# Substitutions in an antibody Fv modelled against the AKT-2 PH domain

The binder covered a surface of the Caenorhabditis elegans AKT-2 kinase PH domain where the first strand lies beside the C-terminal helix, forming a hydrophobic patch bordered by acidic side chains. All structures and binding outcomes described here were predicted from modelled complexes, and none was measured.

Target sequence: DIVIESWLHKKGEHIRNWRPRYFILFRDGTLLGFRSKPKEDQPLPEPLNNFMIRDAATVCLDKPRPNMFIVRCLQWTTVIERTFYADSADFRQMWIEAIQAVSS

Starting Fv: VH: EVQLQQSGAELVRPGASVKLSCTTSGFILDIKVMHWVKQRPEQGLEWIGRLLPFNGDAKYDPKFQGKATITVDTSSNTAYLHLSSLTSEDTAVYYCDGVADNPRFLYWGPGTSVTVSS VL: DIVMTQSPSSLTVTTGEKVTMTCKSSQSYDDLNGRPRYVTWYQQKPGQSPKLLIYWAFFRGSGVPDRFTGSGSGTDFTLSISGVQAEDLAVYYCQNKLGSTDTFGAGTKLELK

Backbone model:
Amino acid sequence: DIVIESWLHKKGEHIRNWRPRYFILFRDGTLLGFRSKPKEDQPLPEPLNNFMIRDAATVCLDKPRPNMFIVRCLQWTTVIERTFYADSADFRQMWIEAIQAVSS
Amino acid sequence: EVQLQQSGAELVRPGASVKLSCTTSGFILDIKVMHWVKQRPEQGLEWIGRLLPFNGDAKYDPKFQGKATITVDTSSNTAYLHLSSLTSEDTAVYYCDGVADNPRFLYWGPGTSVTVSS
Amino acid sequence: DIVMTQSPSSLTVTTGEKVTMTCKSSQSYDDLNGRPRYVTWYQQKPGQSPKLLIYWAFFRGSGVPDRFTGSGSGTDFTLSISGVQAEDLAVYYCQNKLGSTDTFGAGTKLELK
């Protein structure tokens, strides 16, 4: 069920600071964010972030931080935009591809 | 429909260098990841490296470090594979492949045959 | 580095049969800074370039028939063909696109009786 999981930094919605989160993307488009990496042989803890990825568009950026990407989802009449950066260009690219794979 | 075109066959001497090209029919920036792959006669596929056209970043399999250099020219929508210090072990077909924005679209070029002979 | 061990090396079947082939990863995903299922399956017919079948272990590429199914669990990834057809004569490769090197499996050759 899991497509990709790794650490990302997510830009906060209100304070607009960068927050480290361990994200897990499922095949059905569910994207969960956690404060720490969940242990494999234990039930998943309560997530800090719970997003549904559908009909997503992605944008790559290298400023103001390297390996940034933006995920834009259209939900009814509203575009929801979420901003991340990954630890490497390879992980950014993998996340973008995985998000596009589940959103179609 | 995106198509990848590759340069023609090369017959070269040992010690020489060769520069192979891979040109997209659309914009190369619409290709999110481009890979170069080697296939020796009657053998399997070997990954050489990949290019991110967005920023020109390239990464290589360690055994091709120093042998291969991957570059892109966005104005001509062309990616290049430069192979140096050629030996008979470099005789192969070289493919480019490209992953579009939606990864359900992955395109392979037709391959370029390189023959290294004395 | 991750080694992808592909098995079997060849299969001989008749049309209409179900075929299953595997790719096994040499490393646990716990040893990486993340656990992507970035395994791709390709079909290469004689004299042709490879063609995408399955990406991200699970998803069919554009135009790929429903008889091709990808799956994966832990270090084991599987390509299945339900109801093999004559045009499926090819070598099938898996590739892991994670780590410092991307690695192809050695291939599974599908032959028809």

Numbering runs sequentially along each chain rather than by an antibody scheme. Binder residues are marked heavy or light, and unmarked residues belong to the target.

In the starting design, light CDR-L1 made backbone hydrogen bonds with V3 and E5 of the strand, while light Y38 and light W56 lay against M94 and E97 of the helix. Heavy R50 and heavy K59 formed salt bridges with D90. Each mutant was compared with the parent sequence, meaning the best design up to that point.

1. Heavy F54Y was combined with light N33D/K97Y. Heavy F54 had rested on C60, D62 and R92, light N33 had grazed S6, W7, D87 and F91, and light K97 had just reached M94. The mutant was far inferior by the score. It could not be placed reliably on the target, so contacts offered no explanation, although a new carboxylate near D87 may have been repelled.

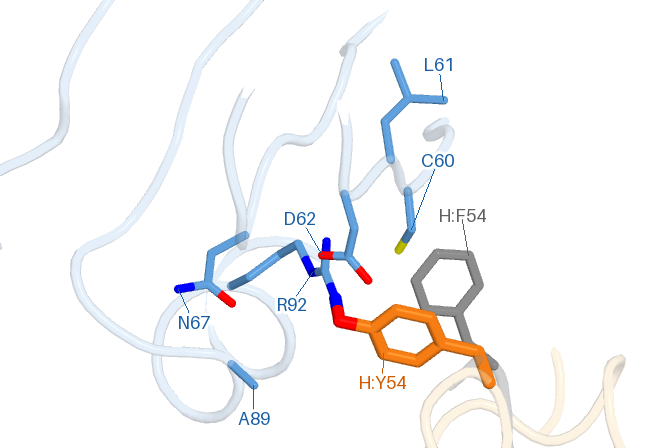
Heavy F54Y near C60, D62 and R92, with the old side chain in gray, the new one in orange and target residues in blue. These views use one predicted model apiece and draw its polar contacts as dashes; the text goes by what most predictions agree on, which may be fewer bonds.

2. Heavy F54L and light F58Y/L98T altered the ring beside C60, D62 and R92, a second ring lying against R27, and a leucine with no stable target contact. A large predicted loss followed. The model gave no dependable binding position, and the loss could not be traced to any one substitution.

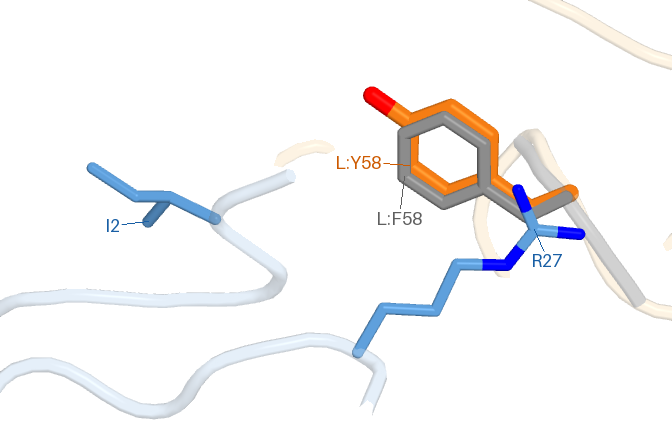
Light F58Y with target I2 and R27.

3. Heavy L52Y/D101N replaced a CDR-H2 leucine that lay on Q93 and a CDR-H3 aspartate that brushed Q100. Predicted binding was essentially unchanged, and the parent sequence was retained. Heavy Y52 contacted A89 and Q93 and hydrogen-bonded to D90, while heavy N101 only skimmed T58 and Q100. Light P36 lost its contact with F91, which may have offset these additions.

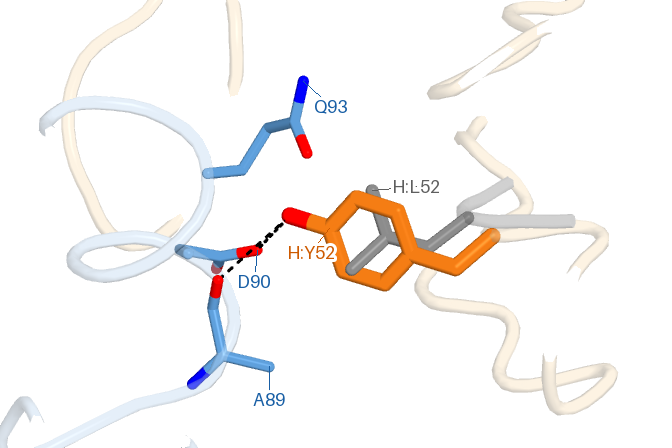
Heavy L52Y beside target A89, D90 and Q93.

4. Heavy V99T was paired with light G34A/Y38P. Heavy V99 had lightly touched E97, light G34 had grazed E5, S6, Y22 and F91, and light Y38 had covered M94 and E97, hydrogen-bonding to the latter. This was a much poorer predicted binder. Heavy T99 settled against E97 and light A34 still brushed F91, but light P38 made no lasting contact. Light P36 also lost F91, and light R37 lost its packing and backbone bond with V3. Proline lacks the phenol ring and constrains the backbone, so it may have unsettled CDR-L1.

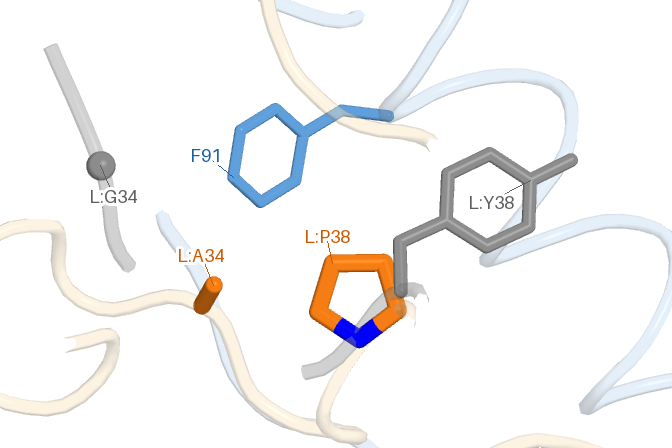
Light G34A/Y38P near target F91, with the old binder superposed on the new pose.

5. Heavy L52Y was tested with light P36V/G99L. Heavy L52 had contacted Q93, light P36 had sat on I4, F91 and M94, and light G99 in CDR-L3 had no regular partner. The mutant was superior by the score and became the parent sequence. Light V36 kept the proline's contacts, and light L99 reached D90, F91 and M94. Heavy Y52 lay on A89 and Q93 and hydrogen-bonded to D90 and the A89 backbone, while heavy F54 drew away from R92. Since heavy L52Y had been part of a neutral mutant, fuller coverage of the hydrophobic patch by the light chain was a plausible, though unisolated, cause.

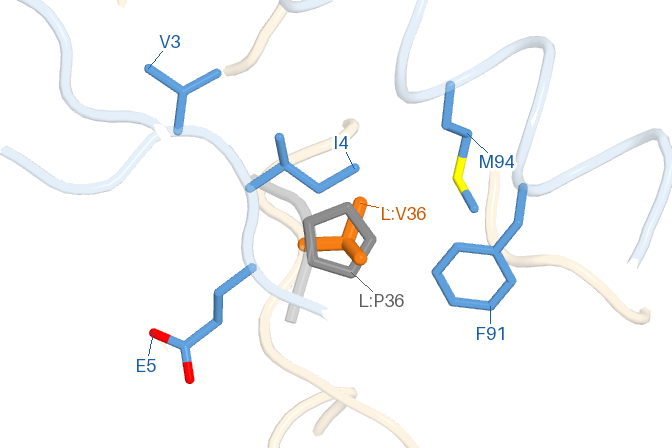
Light P36V among target I4, F91 and M94.

6. Heavy K32E and light F59Y changed a CDR-H1 lysine that grazed Q93 and a CDR-L2 phenylalanine that lay on V3 and A101. The predicted loss was large, and no reliable pose emerged. An added negative charge facing an acidic surface, or a hydroxyl among nonpolar side chains, could each have been unfavorable.

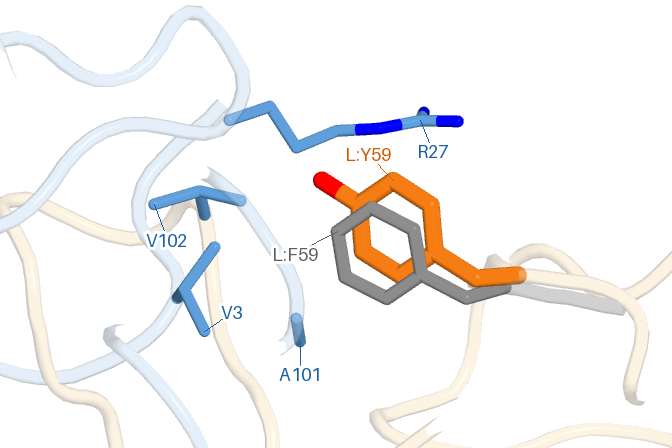
Light F59Y near target V3, R27, A101 and V102, with the mutant superposed on the earlier design's pose.

7. In light Y29W/F58I/F59I, the original tyrosine had no persistent target contact, whereas light F58 had leaned on R27 and light F59 on V3 and A101. The mutant was a poorer predicted binder. Light W29 remained unengaged, and both isoleucines only brushed R27, with light I58 also grazing D1. The hydrogen bonds from light R37 to V3 and from light W56 to E97 disappeared. The shorter, branched side chains probably could not cover the same surface as the rings.

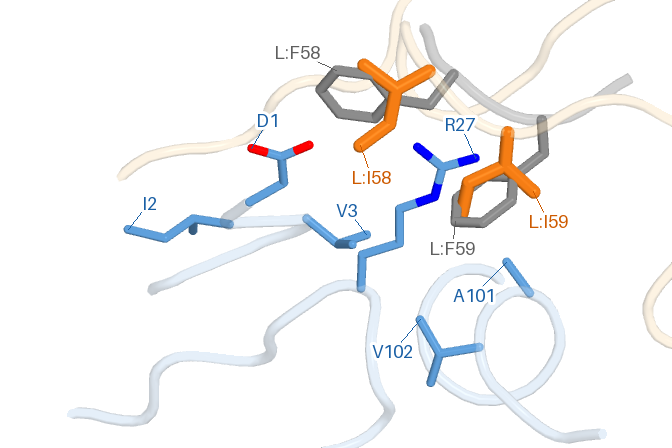
Light F58I/F59I with target D1, V3, R27 and A101.

8. Light R35L/F59S/L99W involved all three light-chain CDRs. Light R35 had formed salt bridges with E5 and E40 and a backbone bond with E5, light F59 had contacted V3 and A101, and light L99 had covered D90, F91 and M94. By the score, the mutant was far inferior. None of the new residues held a steady contact. Light V36 lost F91, and light R37 and light Y38 lost their bonds to V3 and E97, although heavy F54 regained R92. Removing charge pairing and nonpolar packing together probably loosened much of the light-chain interface.

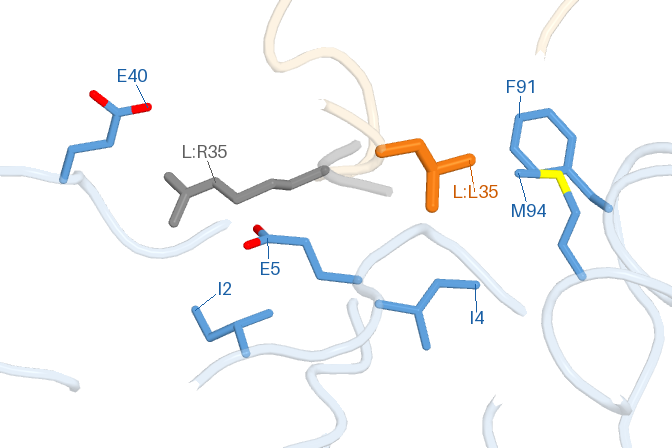
Light R35L near target I4, E5 and E40.

9. Heavy D101N and light F58W replaced the aspartate at the edge of Q100 and the phenylalanine on R27. The result was a predicted gain, and both substitutions were carried forward. Light W58 spread across D1, I2, V3 and R27, whereas heavy N101 only skimmed T58 and Q100. Light L99 exchanged F91 for Q93, and light W56 lost its bond to E97. The broader indole ring seemed the likelier contributor, although removing a negative charge may also have helped.

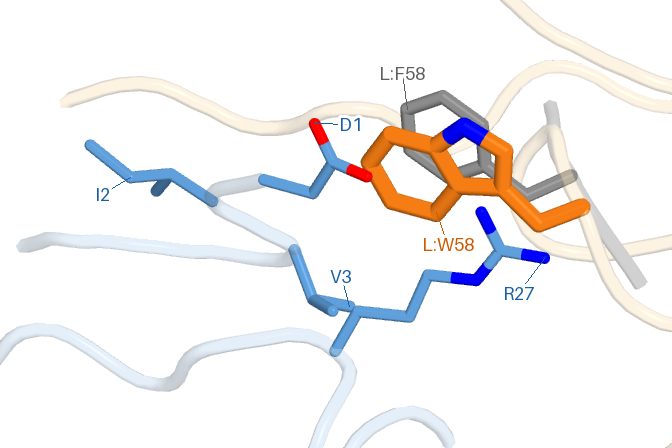
Light F58W beside target D1, I2, V3 and R27.

10. Heavy K32Y/N102Q was combined with light L32V. Heavy N102 had hydrogen-bonded to S104, while heavy K32 and light L32 had made glancing contacts with Q93 and W7, respectively. A much poorer predicted binder resulted. Heavy Y32 hydrogen-bonded to T58 and lay on I96, and heavy F54 gained C60, L61 and D62. However, heavy Q102 lacked the S104 bond, and light-chain packing on V3 (light R37), V102 (light F59) and Q93 (light L99) was lost. The new heavy-chain contacts may have come at the expense of the light chain's fit.

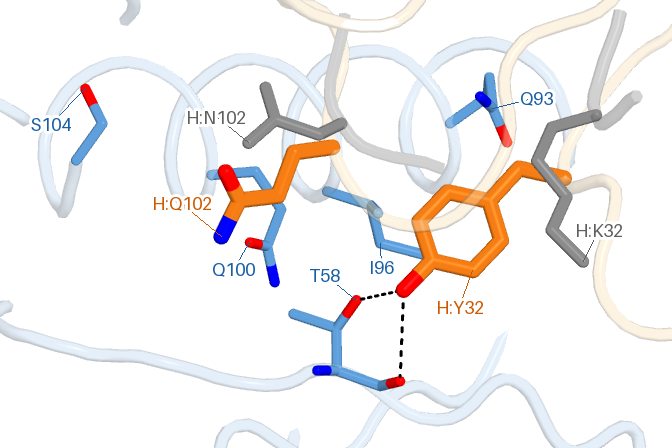
Heavy K32Y/N102Q with target T58, Q93, I96, Q100 and S104.

11. Light L32K/G34S/R37K lay entirely within CDR-L1. The leucine had brushed W7, the glycine had grazed E5, S6 and Y22, and the arginine had packed against V3 and paired with its backbone. This mutant was a better predicted binder and became the parent sequence. Light K32 made a backbone hydrogen bond with target K37, and light S34 rested on S6 and F91. Light K37 kept the V3 interactions and added a bond to the I2 backbone, and light W56 recovered its bond to E97. A closer fit along the strand probably explained the gain, but the three contributions could not be separated.

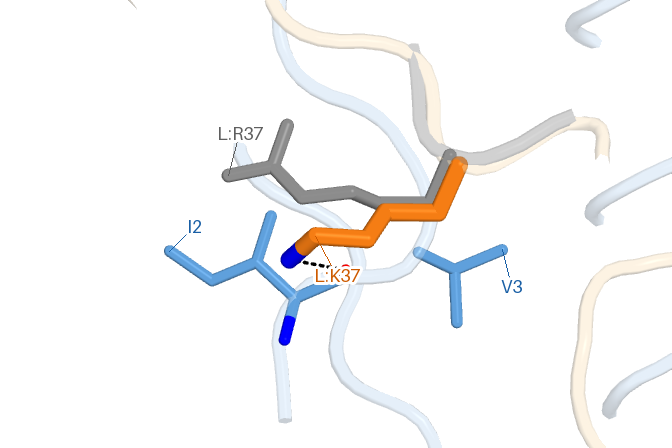
Light R37K beside target I2 and V3.

12. Heavy Y52F was joined by light S34G/W58F. Heavy Y52 had hydrogen-bonded to A89 and D90, light S34 had contacted S6 and F91, and light W58 had spanned D1, I2, V3 and R27. The mutant was inferior by the score. Heavy F52 still lay on A89 and Q93 but made neither bond, light G34 had only faint contacts, and light F58 reached just D1 and R27. Light K37 gained packing on I2, while light W56 lost A101. Each smaller residue gave up interactions, so the cost may have been shared.

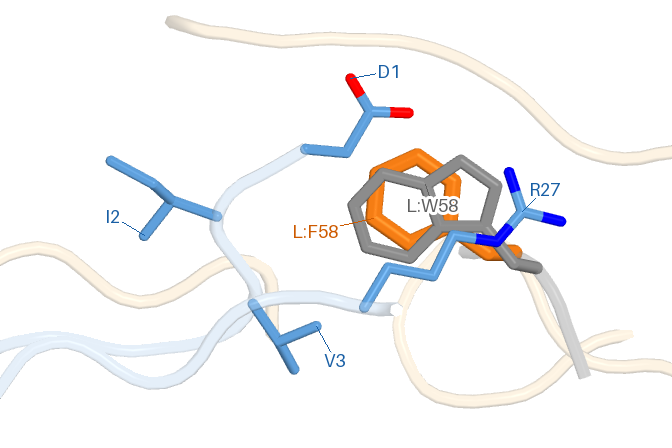
Light W58F with target D1, I2, V3 and R27.

13. Light Y29L/Y55F changed one tyrosine without a stable target contact and another, in the framework, that lay on A101. The outcome was a predicted loss. Light L29 stayed unengaged and light F55 kept A101, so direct contacts did not account for it. Elsewhere, light W56 lost A101 and its E97 bond, light F59 lost V102, and the heavy chain gained C60, L61 and I96. One or both tyrosines may have helped to position the light-chain loops.

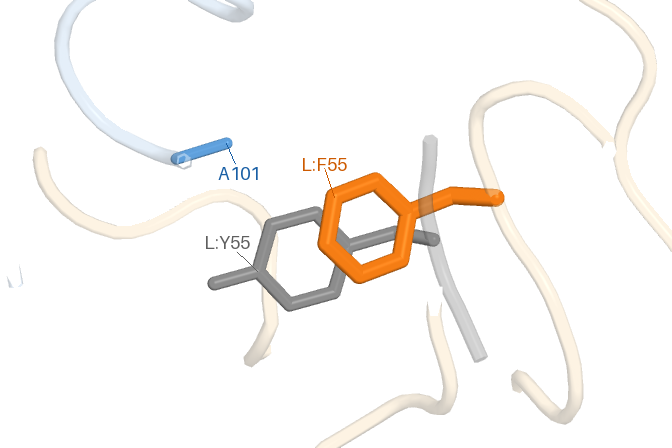
Light Y55F next to target A101.

14. Heavy Y52I/N101D and light W58F replaced the tyrosine that engaged A89, D90 and Q93, the asparagine that skimmed T58 and Q100, and the tryptophan over D1, I2, V3 and R27. The mutant was far inferior by the score. Heavy I52 had no consistent contact, heavy D101 grazed Q100, and light F58 retained only R27. The backbone bond from light K37 to V3 was lost, as was CDR-L2 packing on A101 and V102. Leucine, phenylalanine and tyrosine at heavy position 52 had all reached Q93, suggesting that the β-branched isoleucine fitted less well, though its effect was not isolated.

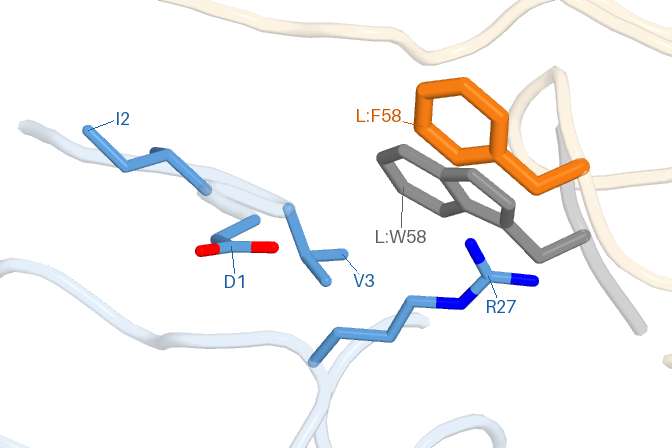
Target D1, I2, V3 and R27 around light W58F.

15. Heavy Y52F was combined with light K37N/W58F. The tyrosine had bonded to A89 and D90, the lysine had engaged I2 and V3, and the tryptophan had covered the target's first three residues and R27. The combination gave a poorer predicted binder. Light N37 preserved both hydrogen bonds but no longer packed against V3, heavy F52 kept its packing without its bonds, and light F58 contacted only R27. Heavy Y52F and light W58F also occurred in mutant 12, suggesting that the hydroxyl, the indole or both mattered.

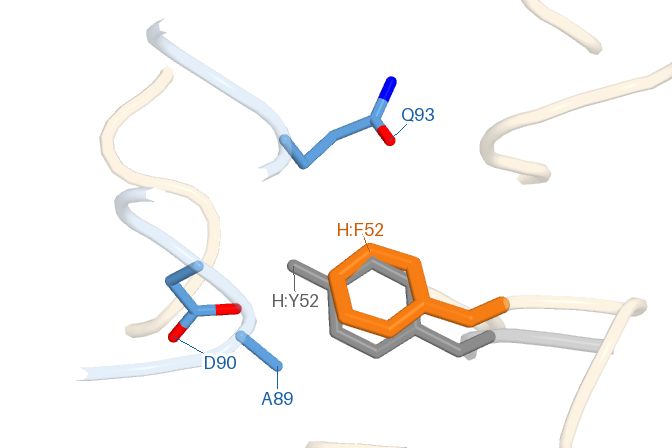
Heavy Y52F beside target A89, D90 and Q93.

16. Heavy F54D accompanied light N33R/F59M. In the parent sequence, heavy F54 only brushed D62 and R92, light N33 lay on W7, and light F59 covered A101 and V102. The substitutions produced a large predicted loss. Light R33 added a backbone bond with W7 and a salt bridge with D87, but heavy D54 was disengaged and light M59 kept only A101. Heavy Y52 lost its A89 bond, light W56 its E97 bond, and light W58 its D1 contact. Removing two rings and introducing an acid near D62 may have outweighed the new interactions.

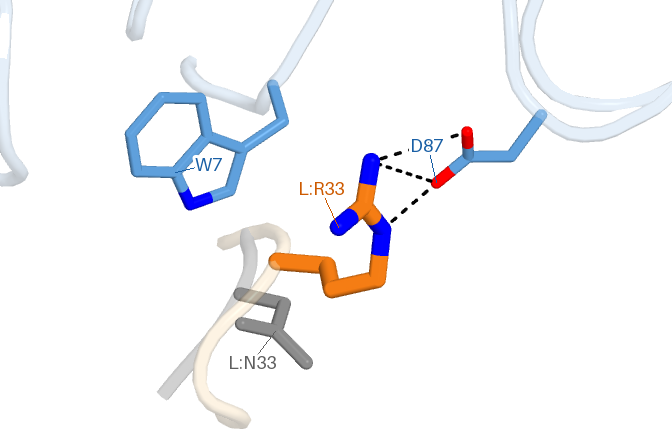
Light N33R with target W7 and D87.

17. Heavy R50E/K59R and light F59P altered both salt-bridge partners of D90 and the ring on A101 and V102. The mutant was a much poorer predicted binder. Heavy R59 maintained its salt bridge, but heavy E50 placed a like charge beside D90, and light P59 had no lasting contact. Heavy Y52 lost its A89 bond, light W58 lost D1 and light L99 lost Q93, while heavy F54 settled onto C60, D62 and R92. Charge repulsion and lost helix packing were both plausible causes.

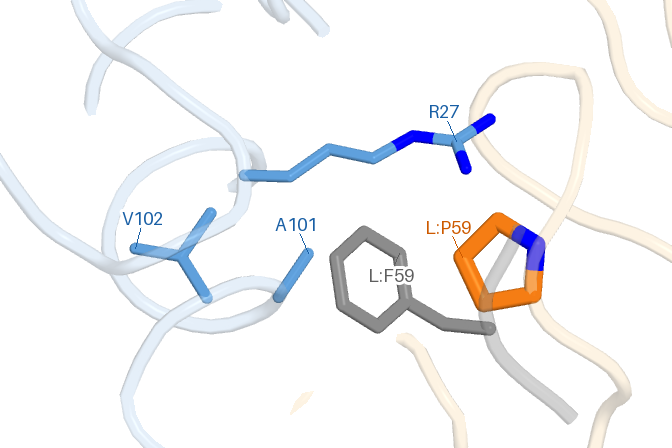
Light F59P near target R27, A101 and V102.

The best design was mutant 11, which carried heavy L52Y/D101N and light L32K/G34S/P36V/R37K/F58W/G99L. It was a far better predicted binder than the starting Fv, and its interface was modelled with confidence.

Final Fv: VH: EVQLQQSGAELVRPGASVKLSCTTSGFILDIKVMHWVKQRPEQGLEWIGRLYPFNGDAKYDPKFQGKATITVDTSSNTAYLHLSSLTSEDTAVYYCDGVANNPRFLYWGPGTSVTVSS VL: DIVMTQSPSSLTVTTGEKVTMTCKSSQSYDDKNSRVKYVTWYQQKPGQSPKLLIYWAWFRGSGVPDRFTGSGSGTDFTLSISGVQAEDLAVYYCQNKLLSTDTFGAGTKLELK

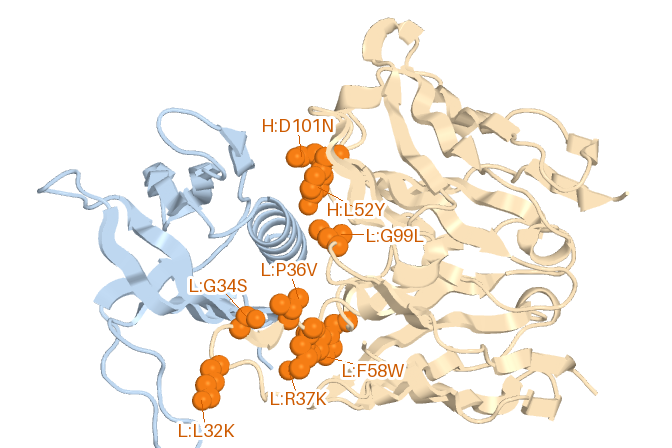
The final complex, with the target in pale blue, the binder in pale orange and side chains that differ from the start as orange spheres.

Because every mutant carried several substitutions, preferences at single positions remained inferences. Along the target's first strand, the predictions favored a CDR-L1 that paired with the backbone of V3 and E5, with arginine at light 35 to meet E5 and E40, lysine at light 37 to reach I2, and a small serine at light 34 against S6 and F91. The hydrophobic patch around I4, F91 and M94 suited aliphatic residues at light 36 and light 99, alongside light Y38 and light W56, which combined ring packing with hydrogen bonds to E97. Tryptophan was favored at light 58, over the N-terminus and R27, and phenylalanine at light 59, over A101 and V102. Around D90, the favored arrangement was basic side chains at heavy 50 and heavy 59 with a hydrogen-bonding tyrosine at heavy 52.

The predictions disfavored mutants that brought new acidic residues to this acidic surface, placed proline at light 38 or light 59, or reduced the CDR-L2 rings to smaller side chains. Every mutant that replaced light F59 or heavy F54 was inferior by the score, even though the latter ended up only at the fringe of the interface. New peripheral contacts gave no predicted benefit when several established light-chain contacts with the strand and helix were lost alongside them.